# Mutating a minibinder against a MoaF-like protein

The target is a MoaF-like domain-containing protein from Bacteroidota.

Target sequence: MKNSLTGKTFLADLGAFKSELFFESENSLVFKIVDGGGPGEQGHTEKVQITISQVRPQVYMVAWKEATGATVTHIEDHENGILYSNATLPDGSFYPMKGTIRIL

Starting binder: SEEGRRLIREVAEAMSPSARERFLDAVEKVEGGESEQYSVLMVFLYRWAVSKGMTPEEISRLLRRVQRAVEAAQ

The predicted pose of the binder on its target:
Amino acid sequence: MKNSLTGKTFLADLGAFKSELFFESENSLVFKIVDGGGPGEQGHTEKVQITISQVRPQVYMVAWKEATGATVTHIEDHENGILYSNATLPDGSFYPMKGTIRIL
Amino acid sequence: SEEGRRLIREVAEAMSPSARERFLDAVEKVEGGESEQYSVLMVFLYRWAVSKGMTPEEISRLLRRVQRAVEAAQ
């Protein structure tokens, strides 16, 4: 079943950096780092396979692994525009973050 | 420490002007006790390092060195 995120692009704003999240399909996402890492020319773009679960209306858990081995888990509260993002880096370091999310 | 401050400057100098400003602002906030900014700082640095084509081993080493530099400043 197609979820309400597919086909849309969102801006995840964690402060020092931002990421554009394009939900390409029910199980794939293309992210682009657009601020904090040098937007455009320095921005990393990557397609990842995602697991997405609807926690409640307009609230999704989205998880993926990146080519480096890092993992990311989001709680995306699209009702209130709140993002929780947990990054675990390849060496096991864990970085919980909170920010905002909005549709572009 | 002097070594830590030198590392922070070297990393910042490798960044674009916009990235440098955000990086140094995040470092200052963490050094000033805003511990909630630490995770954002480290992931920001990770994202930057990936964009520069660094290997996972190089990234891990860099992040640990920056972590020590920031912690020593407190």

All structures here are computed, and every effect on binding is a judgment from a model's view of the interface, with nothing measured.

## Round 1: M42L

With M42L, predicted binding is weaker than for the starting design. Binder M42, in helix 3, rests against target Y95, and leucine does too. Methionine's longer, flexible chain may fit the ring better, but the contacts alone don't explain the drop.

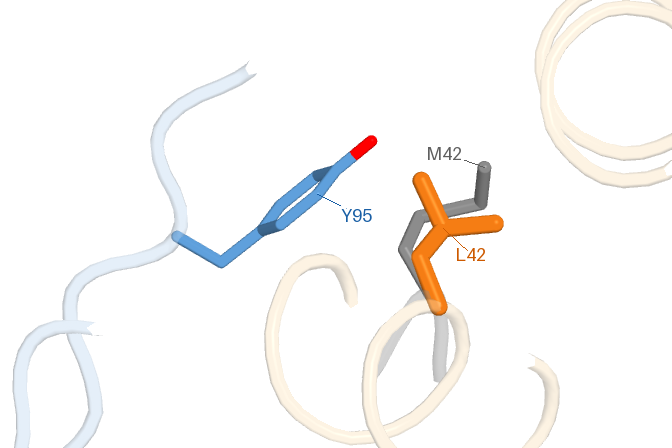
Binder M42L beside target Y95, with the old side chain in gray, the new one in orange and target residues in blue. Throughout, dashed lines are the polar contacts of just the one model drawn; the description keeps to bonds found in a majority of the models.

## Round 2: R22E, Y46D and L63M

Together, R22E, Y46D and L63M are predicted to diminish binding sharply. In helix 2, R22 forms a salt bridge with target D35, whereas glutamate shares D35's charge and only touches target G36. In helix 3, aspartate keeps Y46's contact with target L89 but loses the packing on A70 and the hydrogen bond to T68. M63, in helix 4, gains packing against target L89 and Y95. The new acids are the likelier culprits, though neither is tested alone.

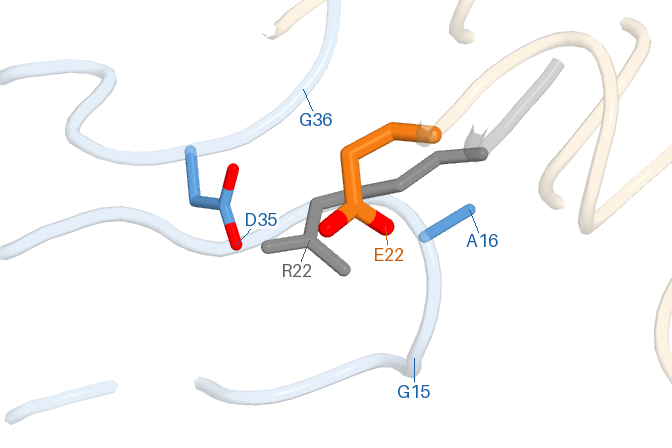
Binder R22E with target G15, A16, D35 and G36.

## Round 3: R22M and F44L

Pairing R22M with F44L gives weaker predicted binding. Methionine still lies against target D35 and reaches G36, but cannot form a salt bridge. In helix 3, binder F44 covers target A16 and F17, while the smaller leucine keeps only F17. Either loss could matter.

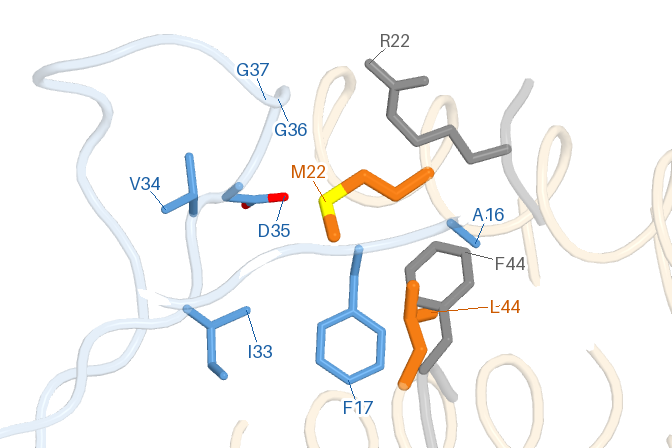
Binder R22M and F44L with target A16, F17 and I33 through G37.

## Round 4: Y46H and S51T

Y46H and S51T, both in helix 3, are predicted to diminish binding. Histidine touches target L89 and P90 but gives up tyrosine's contact with A70 and hydrogen bond to T68, perhaps because it is shorter. T51 settles against target H44, which serine only grazes, while binder V50 loses that same contact.

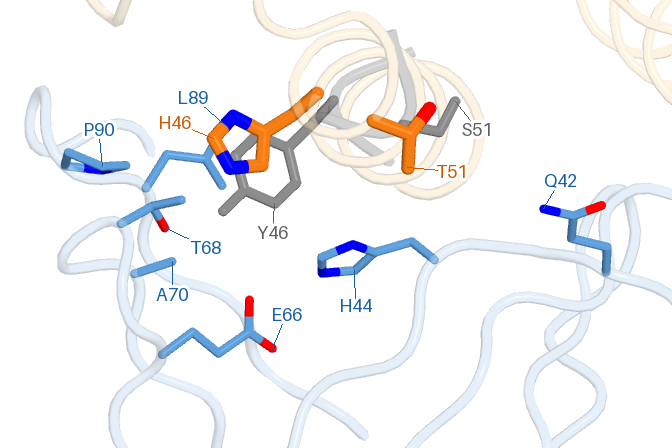
Binder Y46H and S51T near target H44, T68, A70, L89 and P90.

## Round 5: Q67E

Q67E is predicted to boost binding, and this becomes the best design so far. Neither side chain at this helix 4 position holds a steady contact with the target in this round. Elsewhere, binder Y46 gains a hydrogen bond to target E66 and loses its packing on A70, and binder S60 packs against target D91. The benefit may be indirect, and the contacts don't show how it arises.

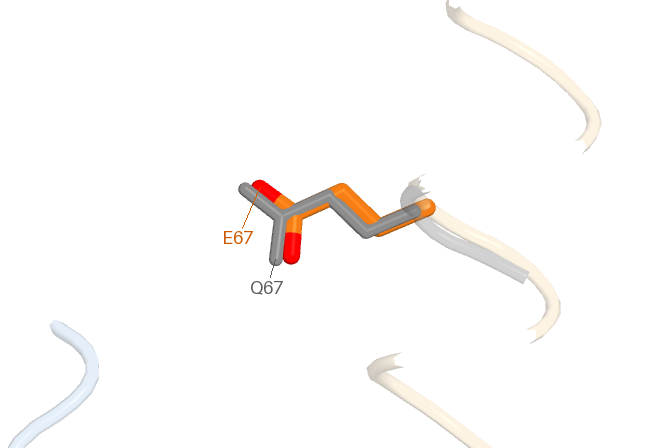
Binder Q67E, with no target residue close enough to draw.

## Round 6: F44H and S51M

Predicted binding is much weaker with F44H and S51M. Binder F44 now lies against target A16, F17 and G36, but the more polar histidine only skims A16 and F17. M51 adds little, just brushing target Q42, and the hydrogen bond from binder Y46 to target E66 disappears. Losing phenylalanine's hydrophobic face is a plausible cause.

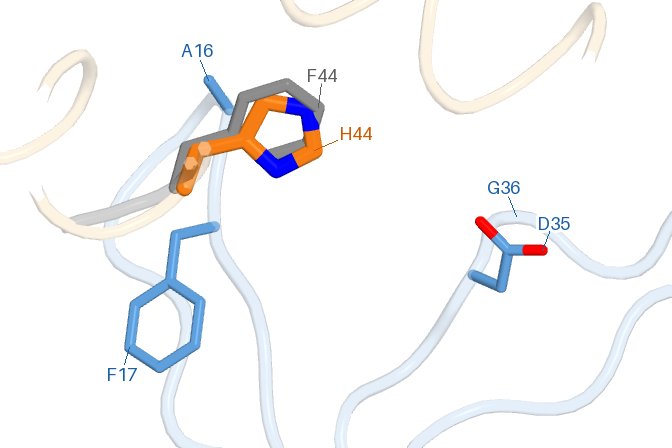
Binder F44H with target A16, F17, D35 and G36.

## Round 7: Y46T

Y46T alone is predicted to diminish binding severely. Binder Y46 hydrogen-bonds to target E66 and T68 and leans on L89, and with threonine the model finds no convincing way to dock the binder. Threonine has a hydroxyl too, but lacks the ring and the reach. Along with the aspartate and histidine variants, this suggests the site needs a long aromatic side chain with a polar tip.

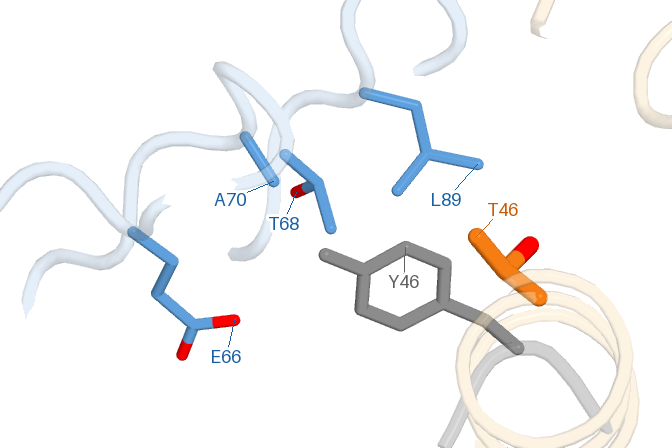
Binder Y46T with target E66, T68, A70 and L89.

## Round 8: L7F and R47Y

With L7F and R47Y, predicted binding is stronger, and both are carried forward. Position 7, in helix 1, stays off the target before and after. In helix 3, R47 packs against target I33 and forms a salt bridge with E66. Tyrosine replaces that bridge with a hydrogen bond to E66 and nestles among target F17, F31, I33 and H44.

Filling this largely hydrophobic pocket while still satisfying the acid probably explains the gain, although L7F may contribute. Helix 2 also picks up contacts, with binder S18 meeting target G36 and binder R22 hydrogen-bonding to the backbone of target V34.

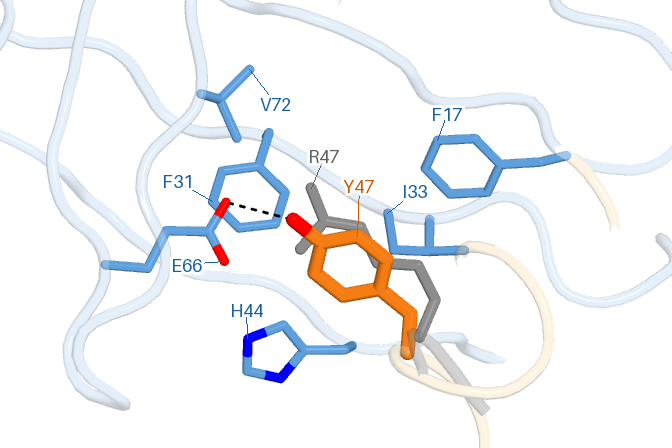
Binder R47Y among target F17, F31, I33, H44, E66 and V72.

## Round 9: A14G and Y47H

A14G plus Y47H leaves predicted binding weaker than in the best design so far. Binder H47 retains the hydrogen bond to target E66 and packs against F17 and I33, but no longer against F31 or H44, so it seems to underfill the pocket. Binder position 14 has no steady target contact, though glycine could loosen helix 1.

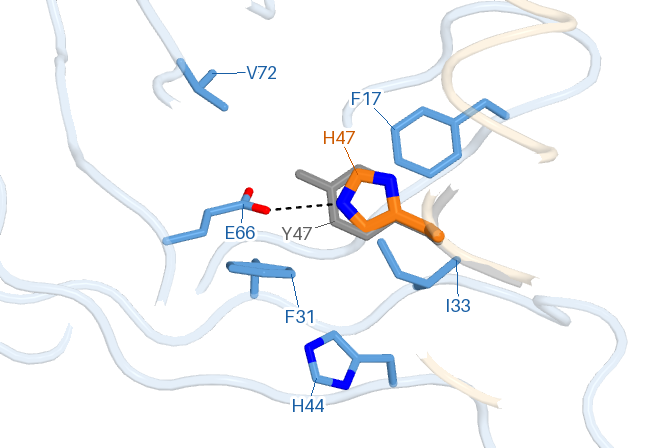
Binder Y47H among target F17, F31, I33, H44, E66 and V72.

## Round 10: Y38L and V40S

Y38L and V40S, both in helix 3, are predicted to boost binding and join the best design so far. Binder Y38 only grazes target Y95, and leucine has no lasting contact. V40 packs against target L14, A16, F17 and M97, whereas serine hydrogen-bonds to the backbone of L14, A16 and F17. A small hydroxyl side chain appears well suited to this loop's backbone, though its effect can't be separated from that of Y38L.

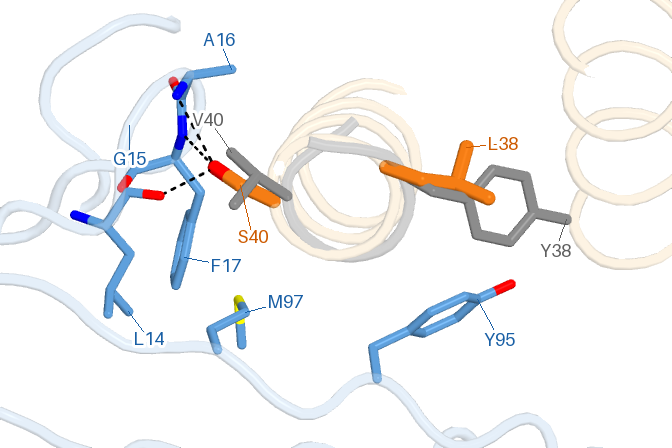
Binder V40S and Y38L with target L14 through F17, Y95 and M97.

## Round 11: E2D, R9E and Q37L

Predicted binding is stronger again with E2D, R9E and Q37L, so all three stay. The helix 1 mutations make no steady contact with the target. In helix 3, leucine packs against target G15, which glutamine hardly reaches, and glycine's lack of a side chain may let it lie close.

Binder S40 adds packing against target L14 and A16 while losing its hydrogen bond to F17, and binder A19 meets target D35. Q37L is the most direct explanation, but the added negative charge on helix 1 could also play a part.

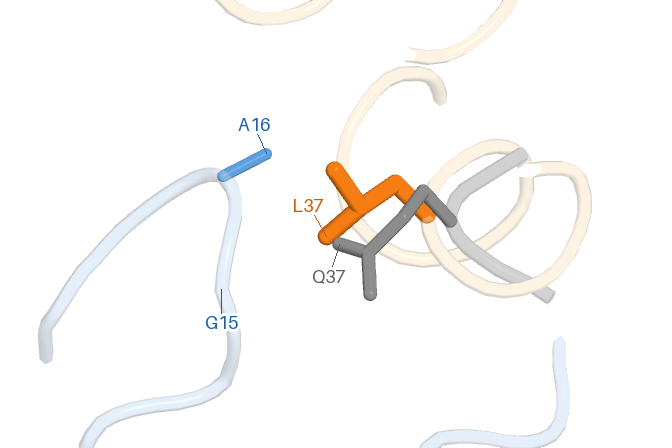
Binder Q37L beside target G15 and A16.

## Round 12: S40F, L41K and Y47L

Combining S40F, L41K and Y47L in helix 3 makes predicted binding far weaker. No reliable bound arrangement emerges, so the new contacts are unknown. Phenylalanine cannot make S40's hydrogen bonds and may crowd the target loop, while leucine lacks Y47's ring and its bond to target E66. Lysine puts a charge where binder L41 only brushes target A16. The blame can't be divided.

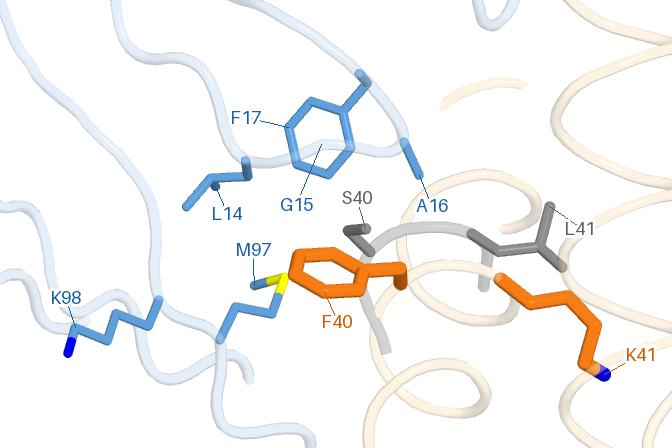
Binder S40F and L41K with target L14 through F17, M97 and K98.

## Round 13: L37N and F44N

Two asparagines, L37N and F44N, are predicted to diminish binding. Binder N37 loses leucine's contact with target G15. Binder F44 spans target F17, I33 and D35 at this stage, while N44 touches A16 and F17. Both swaps remove hydrophobic surface without adding a hydrogen bond to the target, which probably accounts for the cost.

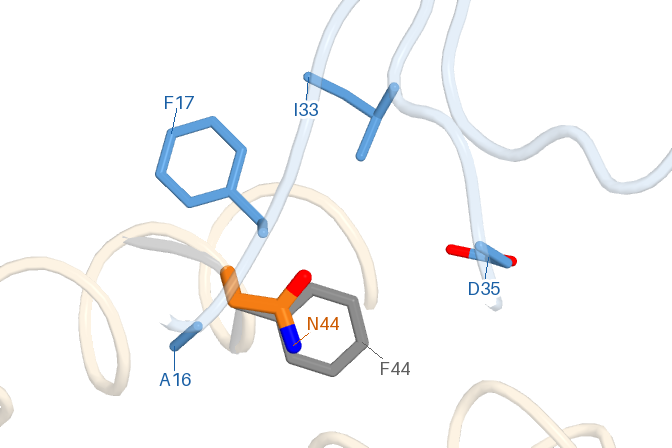
Binder F44N with target A16, F17, I33 and D35.

## Round 14: E21R

E21R leaves predicted binding essentially unchanged and is not kept. Neither side chain at this helix 2 position engages the target steadily, which may be why even a charge reversal is tolerated.

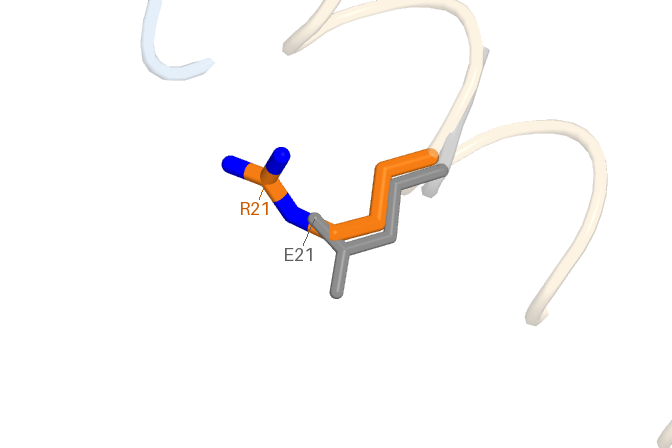
Binder E21R, with no target residue near enough to show.

## Round 15: R22K, S40I and F44R

With R22K, S40I and F44R, predicted binding is much weaker. Binder R22 packs against target A16 and D35, while lysine makes only glancing contact around D35. I40 keeps serine's packing partners but loses the backbone hydrogen bonds. R44 gains a salt bridge with target D35 and hydrogen bonds to the backbone of A16 and D35, yet gives up packing against F17 and I33. The new polar contacts apparently don't cover the combined losses.

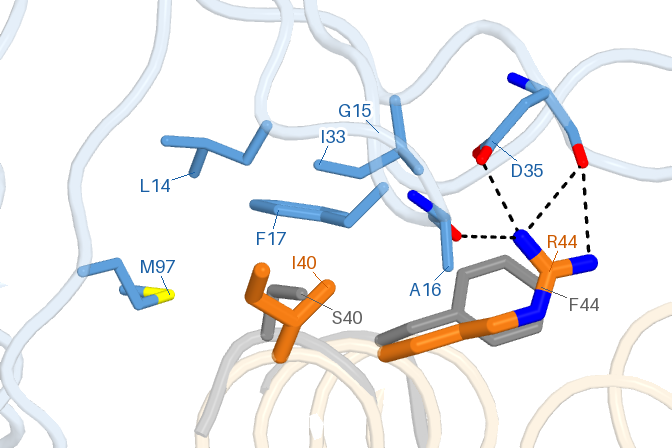
Binder S40I and F44R with target L14 through F17, I33, D35 and M97.

## Round 16: A19I and Y47W

A19I with Y47W is predicted to diminish binding greatly. The model cannot place this variant with confidence, so any explanation is tentative. In helix 2, A19 sits against target D35, where isoleucine may be too bulky. Tryptophan may overfill Y47's pocket, and it lacks the hydroxyl that bonds to target E66.

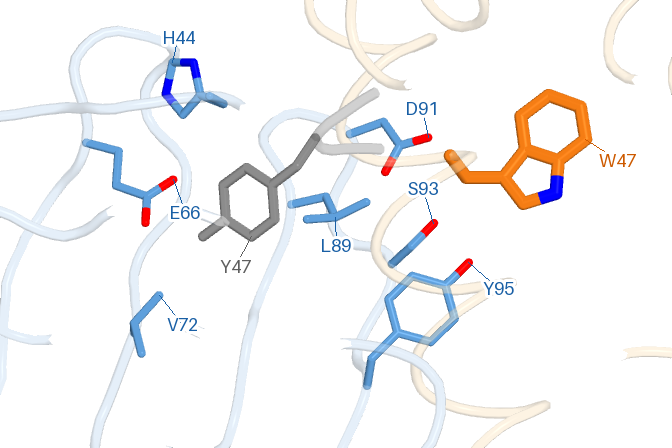
Binder Y47W, laid onto the earlier design's pose, near target H44, E66, V72, L89 and Y95.

## The best design and what the target wants

The best design overall comes from round 11 and carries E2D, L7F, R9E, Q37L, Y38L, V40S, R47Y and Q67E. Its interface is confidently modelled, and its predicted binding is far stronger than at the start.

Final binder: SDEGRRFIEEVAEAMSPSARERFLDAVEKVEGGESELLSSLMVFLYYWAVSKGMTPEEISRLLRRVERAVEAAQ

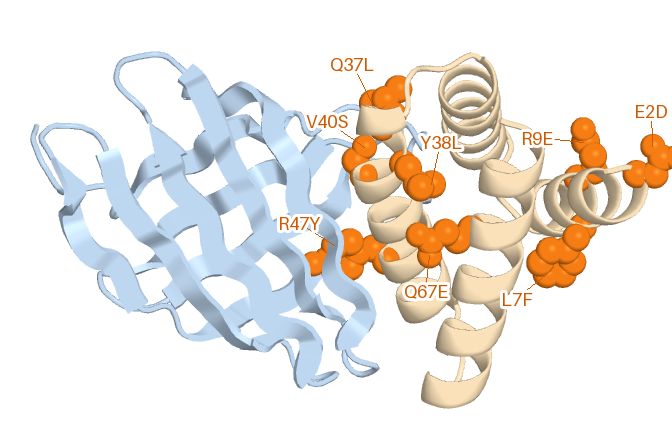
The final complex, with the target in pale blue, the binder in pale orange and side chains that differ from the start as orange spheres.

The predictions favor an interface centered on helix 3, with tyrosines at binder positions 46 and 47. Y46 packs against target A70, L89 and P90 and hydrogen-bonds to T68, while Y47 fits among target F31, I33 and H44 and bonds to E66. Nearby, they favor phenylalanine at 44 over target F17 and I33, methionine at 42 against Y95, and leucine at 37 against G15. At 40, small, polar serine is preferred, bonding to the backbone of target L14 and A16. Binder S39, V43 and V50 also line the interface but are never varied.

At the edges, the favored design keeps a small A19 and a long, basic R22 against target D35. From helix 4, S60 hydrogen-bonds to target D91, and E67, which shows no steady contact when introduced, bonds to target Y95 in the final model.

The predictions argue against shortening Y46, resizing Y47, putting bulk at 40, replacing F44 with smaller or polar residues, and placing an acid opposite target D35. Of these, only the Y46 warning is backed by a mutation tested alone, so the others are less certain.